Side-chain changes in a nanobody designed against an Ideonella sakaiensis PDZ domain-containing protein

Target, the PDZ domain-containing protein: MGVDTGLLVAQASGPAAAAGISQGDVLLSINGAPAGNIDEVRAAVAKADKTVAVLIWRDGNKIFVPVRLG

Starting nanobody, numbered sequentially rather than by an antibody scheme: QVQLVESGGGLVQAGGSLRLSCAASGNISNIHVVGWYRQTPGSQRELVATIRGRNGNLAGNTNYVDSVKGRFTISGDNAKNTVYLQMSSLKPEDTAVYYCNLLDKLSGTNVIKSYWGQGTQVTVSS

This is the structural model for those sequences.
Amino acid sequence: MGVDTGLLVAQASGPAAAAGISQGDVLLSINGAPAGNIDEVRAAVAKADKTVAVLIWRDGNKIFVPVRLG
Amino acid sequence: QVQLVESGGGLVQAGGSLRLSCAASGNISNIHVVGWYRQTPGSQRELVATIRGRNGNLAGNTNYVDSVKGRFTISGDNAKNTVYLQMSSLKPEDTAVYYCNLLDKLSGTNVIKSYWGQGTQVTVSS
Repeated sequence: MGVDTGLLVAQASGPAAAAGISQGDVLLSINGAPAGNIDEVRAAVAKADKTVAVLIWRDGNKIFVPVRLG
Repeated sequence: QVQLVESGGGLVQAGGSLRLSCAASGNISNIHVVGWYRQTPGSQRELVATIRGRNGNLAGNTNYVDSVKGRFTISGDNAKNTVYLQMSSLKPEDTAVYYCNLLDKLSGTNVIKSYWGQGTQVTVSS
């Protein structure tokens, strides 16, 4: 099987923290788009309206977290 | 490139014990988490246990799925880049292919790369 790529959450604040995302989580995708680097994250957030579906990896599990931007 | 090789599987009677090994090799930067998962035919892989990296060592927090708590122990040997799963009091429902997963944090970045081994079969007979 191939290699999955993600982005380690070093600190969580604002909408992400309010949604329950915390330090140590690994960000995998935003609205189904890969989130393997900061530029991809920024691009996905820029396209979004009020809410994004964030997929994270936490304690061995993949978890969808709805994050309200506005 | 990181390669994971699982070993230690086999056939064992219920109540018996096995020790699985996951040997990691290649260009490992900083291990974030290593986990053991298992899969039966027709099902998704399910979590068994994880161990976090801490200060360059496999000595951080461990986590277990309820069905194996008290029977399985995950541990690491940093000198060998190897993670173990000690399986005791084995039950037929523990029969599965066991996979190792390693999350490596690339140096100088927050990028995580995830790697999987090819699996080792554990069969527990009644």

All structures and outcomes below were computed, and none was measured in an assay.

(1) N110W against the starting design was a tie in predicted binding. In binder CDR3, N110 made a backbone hydrogen bond with target L8 and packed against it. Tryptophan kept both interactions and also reached target A10, but the extra surface brought no evident benefit. The starting design remained the current lead.

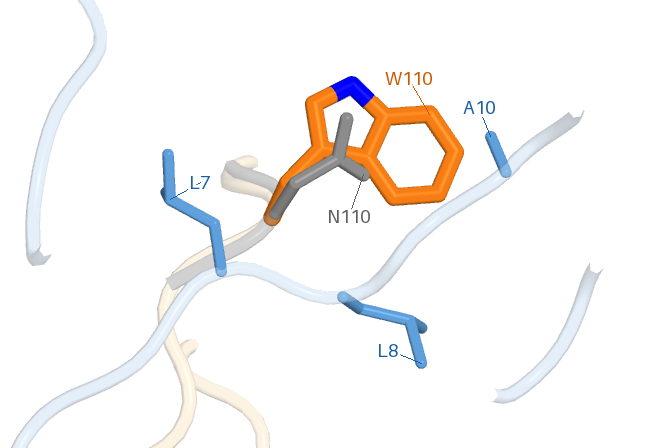
N110W near target L7, L8 and A10, with the old side chain in gray, the new one in orange and target residues in blue, as in all close-ups. In every panel, a dashed line is a polar contact in that particular model; the text counts only contacts that most of the models share.

(2) Following S114V, the nanobody was predicted to bind more strongly. Both serine and valine at this CDR3 position packed on target D4 and hydrogen-bonded to it backbone to backbone. Elsewhere, binder N101 gained contact with target W57. Valine favors extended backbones and may have steadied the pairing, although the local contacts did not explain the gain. This variant became the current lead.

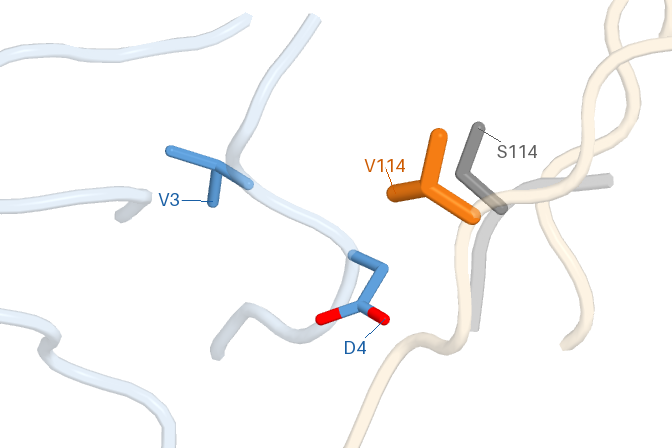
S114V beside target V3 and D4.

(3) Once H32Y and R52Y were made, the modelled grip was tighter than that of the current lead. In CDR1, H32 had only grazed target L8 and V26, whereas Y32 packed on both and hydrogen-bonded to the target G24 backbone. In CDR2, Y52 replaced the arginine's salt bridge to target D59 with a hydrogen bond and added packing on target W57. Binder V33 also gained contact with W57, while binder Y37 and N101 lost it. Each tyrosine plausibly suited a site offering a nonpolar surface beside a polar partner. Both were carried forward, their separate contributions unresolved.

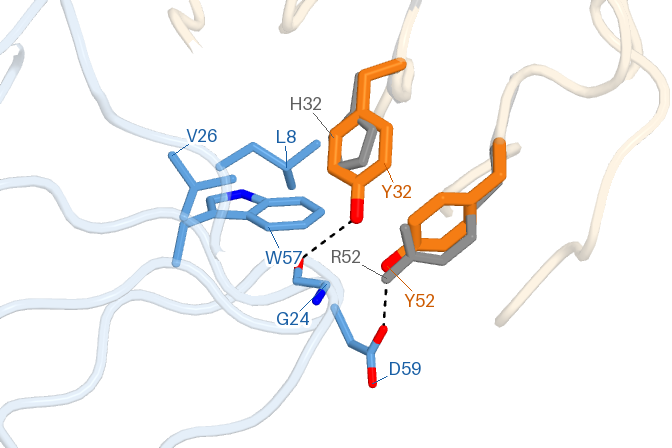
H32Y and R52Y with target L8, G24, V26, W57 and D59.

(4) The next variant combined L103P and V114A, which greatly hurt predicted binding. In CDR3, L103 had packed on target W57 and V114 had paired with target D4, but the variant could not be placed reliably. Proline may have distorted the loop, and alanine offered less surface. The pair was discarded.

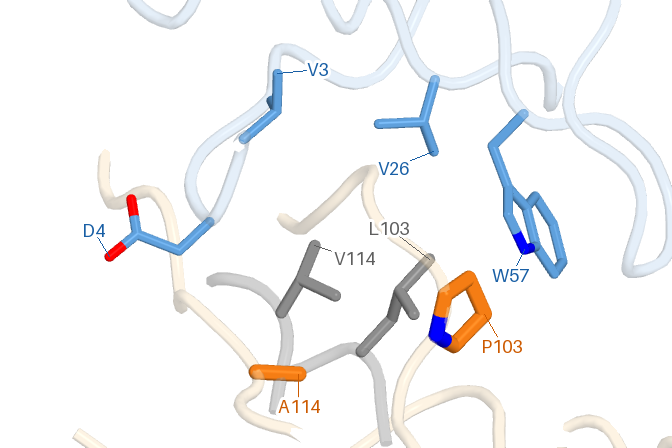
L103P and V114A, laid onto the earlier design's pose, with target V3, D4, V26 and W57.

(5) Y32F with I112Y against the current lead left the lead far ahead in predicted binding, and the variant had no dependable pose. Phenylalanine lacked the hydroxyl available for bonding to target G24. In CDR3, I112 had paired with the target G6 backbone and packed on target G6, L8 and V26, where tyrosine may have been too bulky. Neither change was kept.

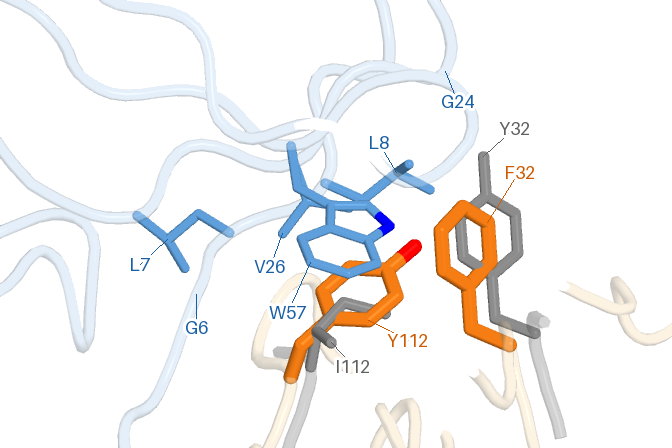
Y32F and I112Y with target G6, L7, L8, G24, V26 and W57.

(6) Following Y32I and T50D, binding was predicted to be much weaker, and the binding mode became uncertain. Isoleucine could supply neither the reach nor the hydrogen bond of Y32. T50, in CDR2, had only brushed target G60, and aspartate there may have brought unfavorable charge near target D59. The current lead was retained.

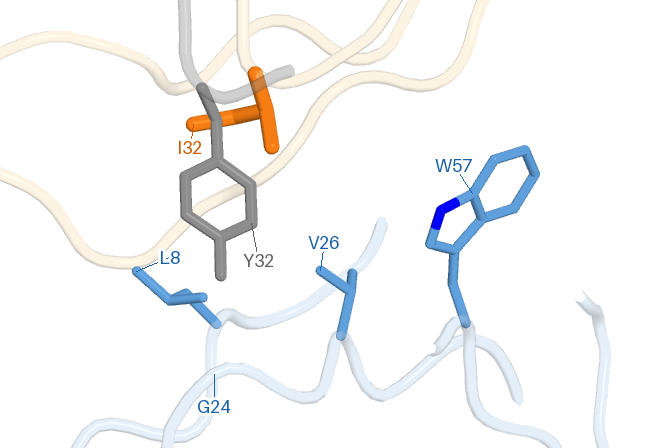
Y32I with target L8, G24, V26 and W57.

(7) With T50E and K113Q in place, the expected grip was far looser, and no reliable complex emerged. In CDR3, K113 had packed on and hydrogen-bonded to target T5. Both changes made the binder more negative opposite a surface bearing target D4 and D59. Acid at position 50 had now appeared in two poor variants, though never alone. Both changes were dropped.

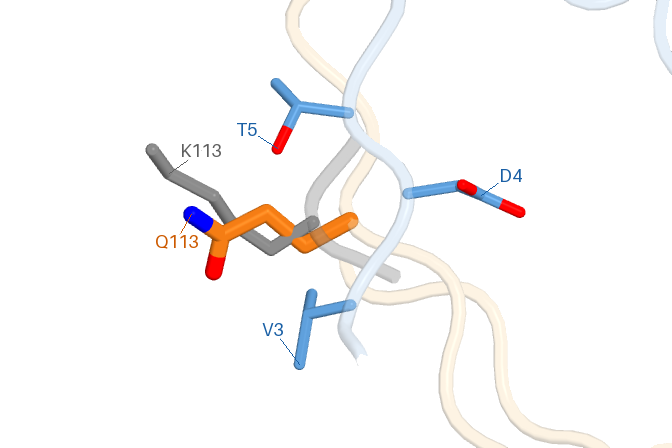
K113Q with target V3, D4 and T5.

(8) Y52V was paired with I112L, at a large cost to predicted binding. The model found no convincing placement. Valine was probably too short to cover target W57 and had no side-chain group to bond with target D59. Leucine preserved the size of I112 but moved its branch point, possibly spoiling the fit against target G6, L8 and V26. The current lead stood.

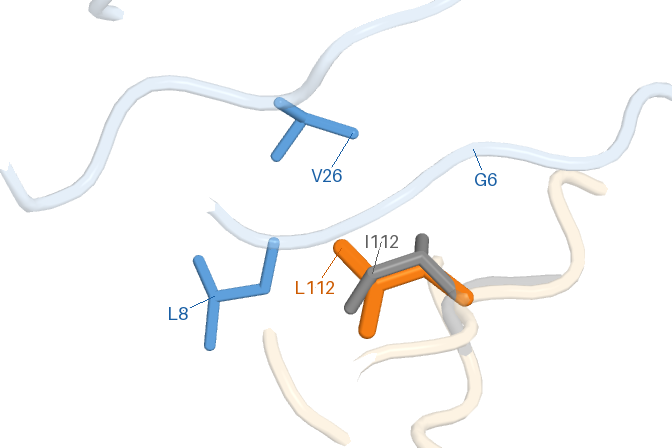
I112L with target G6, L8 and V26.

(9) For L103R with N110S against the current lead, predicted binding strongly favored the lead. R103 still packed on target W57, though it put a charge where leucine had been nonpolar. S110 kept the backbone bond to target L8 but no longer packed on it. Binder I112 and K113 also lost packing on target G6 and T5, respectively, suggesting a general loosening of CDR3. The variant was set aside.

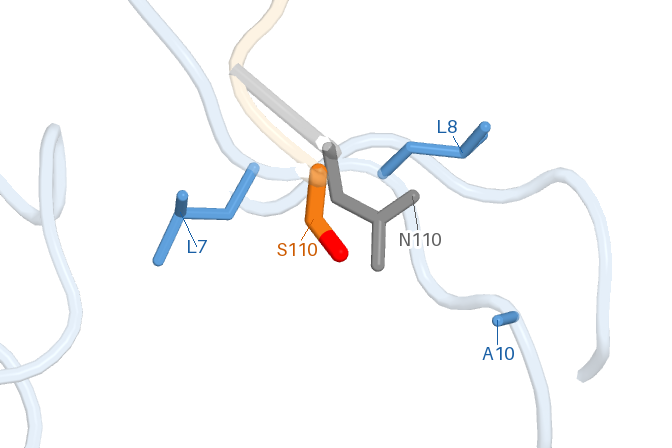
N110S with target L7, L8 and A10.

(10) Following V114S, the nanobody was predicted to bind about as strongly as before. Serine retained the backbone bond and packing with target D4, although binder I112 lost packing on target G6. Because this reversed the change in variant 2, the benefit of valine apparently depended on context and may have mattered less once both tyrosines were present. V114 stayed in the current lead.

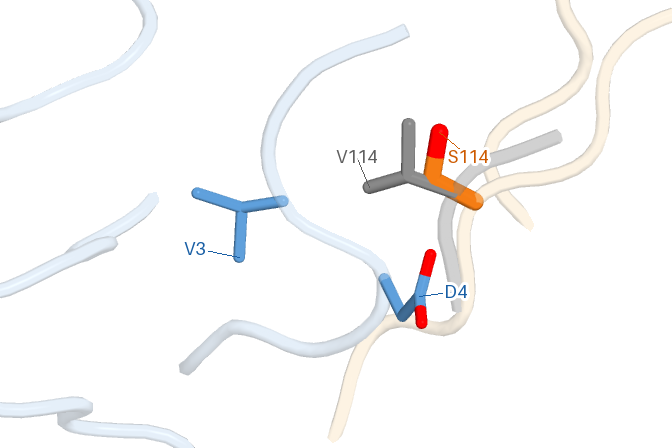
V114S beside target V3 and D4.

(11) Once G53A and V111E were introduced, the modelled grip tightened. Position 53, in CDR2, made no consistent target contact as either residue. In CDR3, V111 had only skimmed target T5, G6, L7 and G36, whereas E111 packed on target N37. The longer, polar side chain may have suited that polar loop, and alanine may have stiffened CDR2, but the effects were not separated. This variant became the current lead.

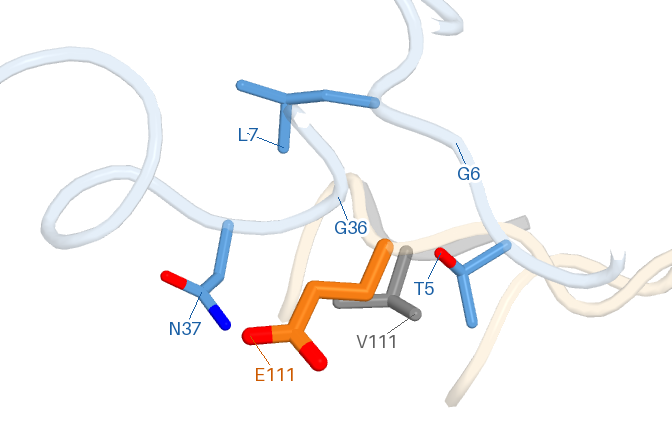
V111E with target T5, G6, L7, G36 and N37.

(12) V33W together with V114R made little difference to predicted binding. V33 had packed only on target W57, while W33 also reached target D59 and G60 and hydrogen-bonded to D59. R114 kept its pairing with target D4, added a salt bridge to it and packed on target L28, but lay near the like charge of target K62. Binder T50 gained packing and a hydrogen bond with D59, binder Y52 shifted its bond to the D59 backbone, and binder Y32 lost contact with target V26. Gains and losses may have cancelled, and neither change was adopted.

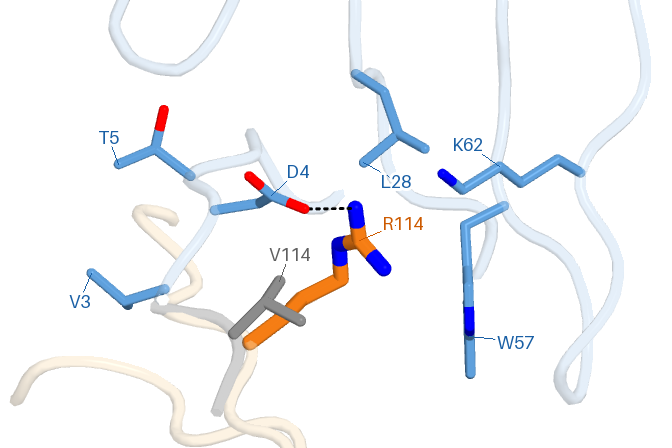
V114R with target V3, D4, T5, L28, W57 and K62.

(13) Y52F with V114T against the current lead gave the lead a large advantage in predicted binding. F52 lost both the hydrogen bond to target D59 and the packing on target W57, leaving a marginal contact with D59. T114 kept only its backbone bond with target D4, and binder W116 gained contact with target M1. Since serine had been tolerated at 114, the missing hydroxyl at 52 was the likelier cause, though it was not isolated. The pair was rejected.

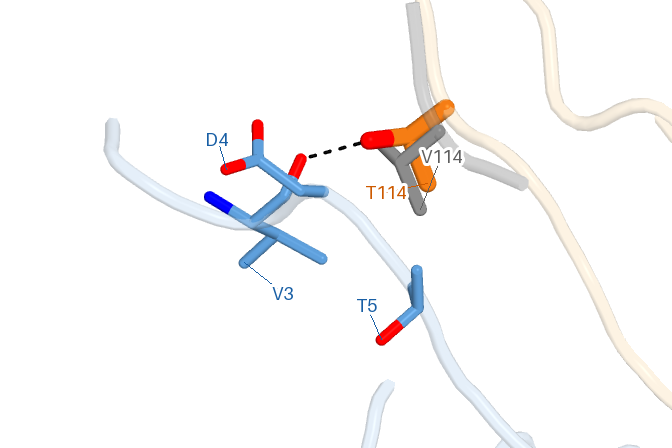
V114T with target V3, D4 and T5.

(14) Following Y52R and E111S, predicted binding was far weaker. R52 restored the original salt bridge with target D59 but gave up packing on target W57. S111 exchanged packing on target N37 for a hydrogen bond to the target G36 backbone, and binder N63 gained one to the D59 backbone. The new polar interactions apparently did not compensate for the lost packing. The current lead was unchanged.

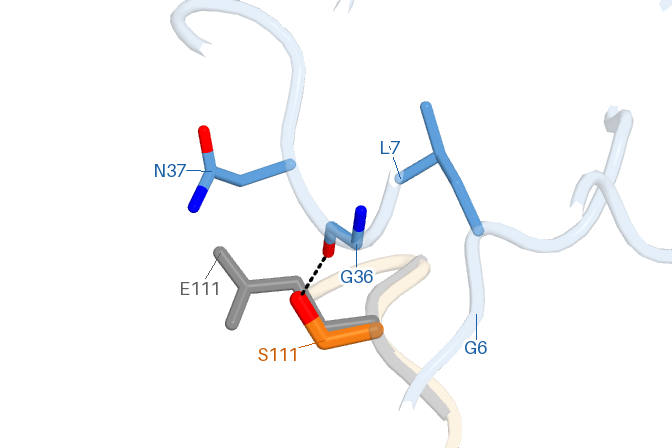
E111S with target G6, L7, G36 and N37.

(15) With Y32W alone, the computed grip was much looser than that of the current lead. Tryptophan still packed on target L8 and V26 and also reached target W57, but the hydrogen bond to the target G24 backbone disappeared. This single change suggested that the bond, or the particular fit of tyrosine, mattered more than added aromatic surface. Y32 was kept.

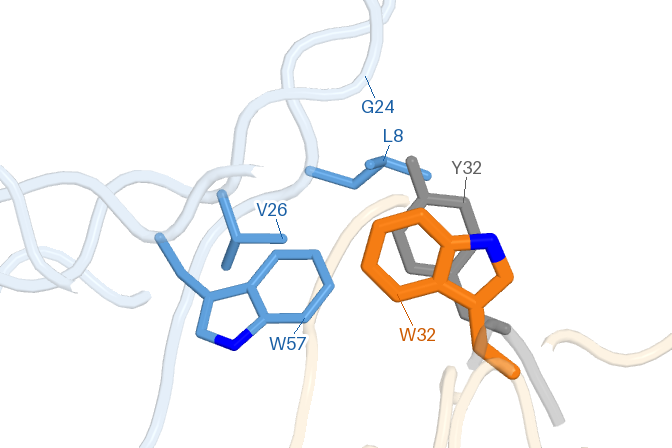
Y32W with target L8, G24, V26 and W57.

(16) Y32S was combined with Y52R, which sharply reduced predicted binding and left no trustworthy pose. Serine retained a hydroxyl but was probably too short to reach target G24 or cover target L8 and V26. Arginine at 52 had not packed on target W57 in earlier models. Both tyrosines were retained.

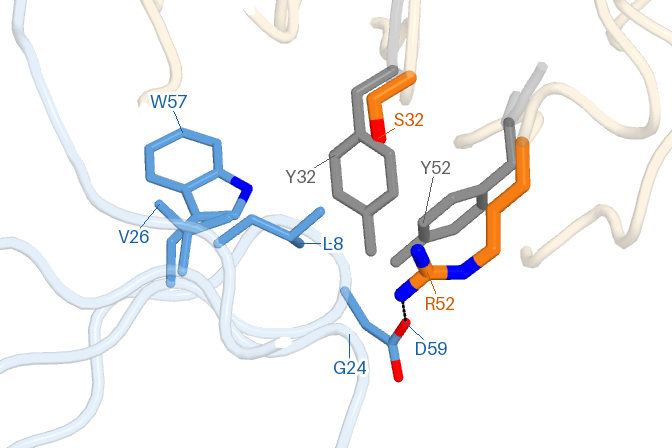
Y32S and Y52R with target L8, G24, V26, W57 and D59.

(17) V33I with N110G against the current lead was heavily in the lead's favor for predicted binding, and the variant's position was unresolved. V33 had packed on target W57, and simple crowding by isoleucine seemed unlikely because tryptophan had been accommodated in variant 12. Glycine removed the side chain that packed on target L8 and may have made the paired backbone too flexible. Neither change was kept.

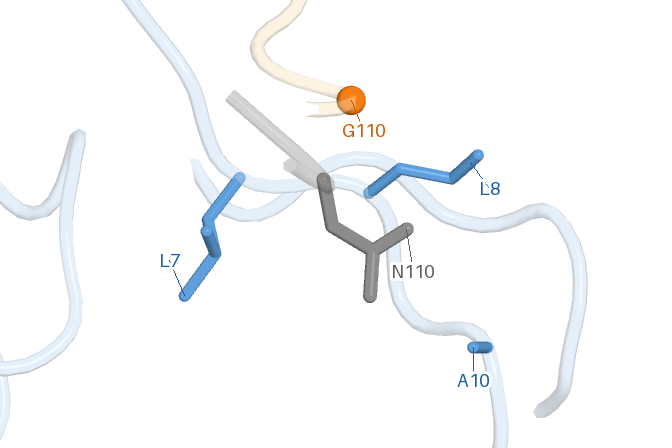
N110G, laid onto the earlier design's pose, with target L7, L8 and A10.

The best design overall was variant 11, carrying H32Y, R52Y, G53A, V111E and S114V. Its interface was modelled with confidence, and its predicted binding was far better than that of the starting design.

Final sequence: QVQLVESGGGLVQAGGSLRLSCAASGNISNIYVVGWYRQTPGSQRELVATIYARNGNLAGNTNYVDSVKGRFTISGDNAKNTVYLQMSSLKPEDTAVYYCNLLDKLSGTNEIKVYWGQGTQVTVSS

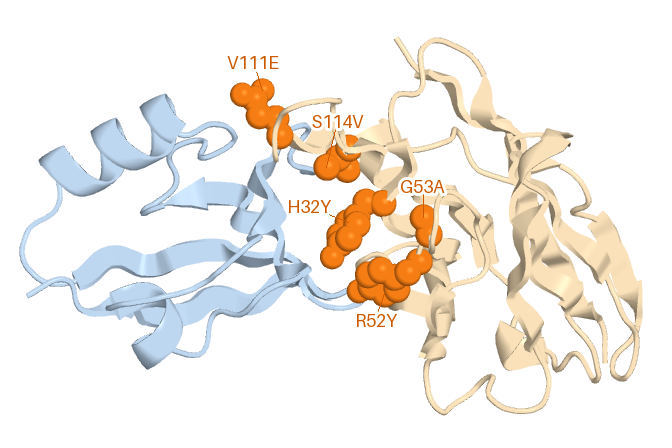
The final complex, with the target in pale blue, the binder in pale orange and side chains that differ from the start as orange spheres.

The predictions favored a binder whose CDR3 paired backbone to backbone with the target, through positions 110, 112 and 114 opposite target L8, G6 and D4. Position 110 suited a side chain able to pack on L8, such as asparagine or tryptophan, and isoleucine at 112 fitted against target G6, L8 and V26. Position 114 was more permissive. Tyrosine was favored at 32, covering target L8 and V26 while bonding to the G24 backbone, and at 52, covering target W57 while bonding to D59. Binder V33 and L103 added nonpolar packing on W57. Binder K105, E111 and K113 rested on target L8, N37 and T5, respectively, and framework Y37 and L47 on target G60.

The models argued against replacing either tyrosine, and against expecting extra bulk alone to help. Acidic residues at 50, proline or arginine at 103, serine or glycine at 110, and leucine or tyrosine at 112 also appeared disfavored, although each was tested only alongside another change.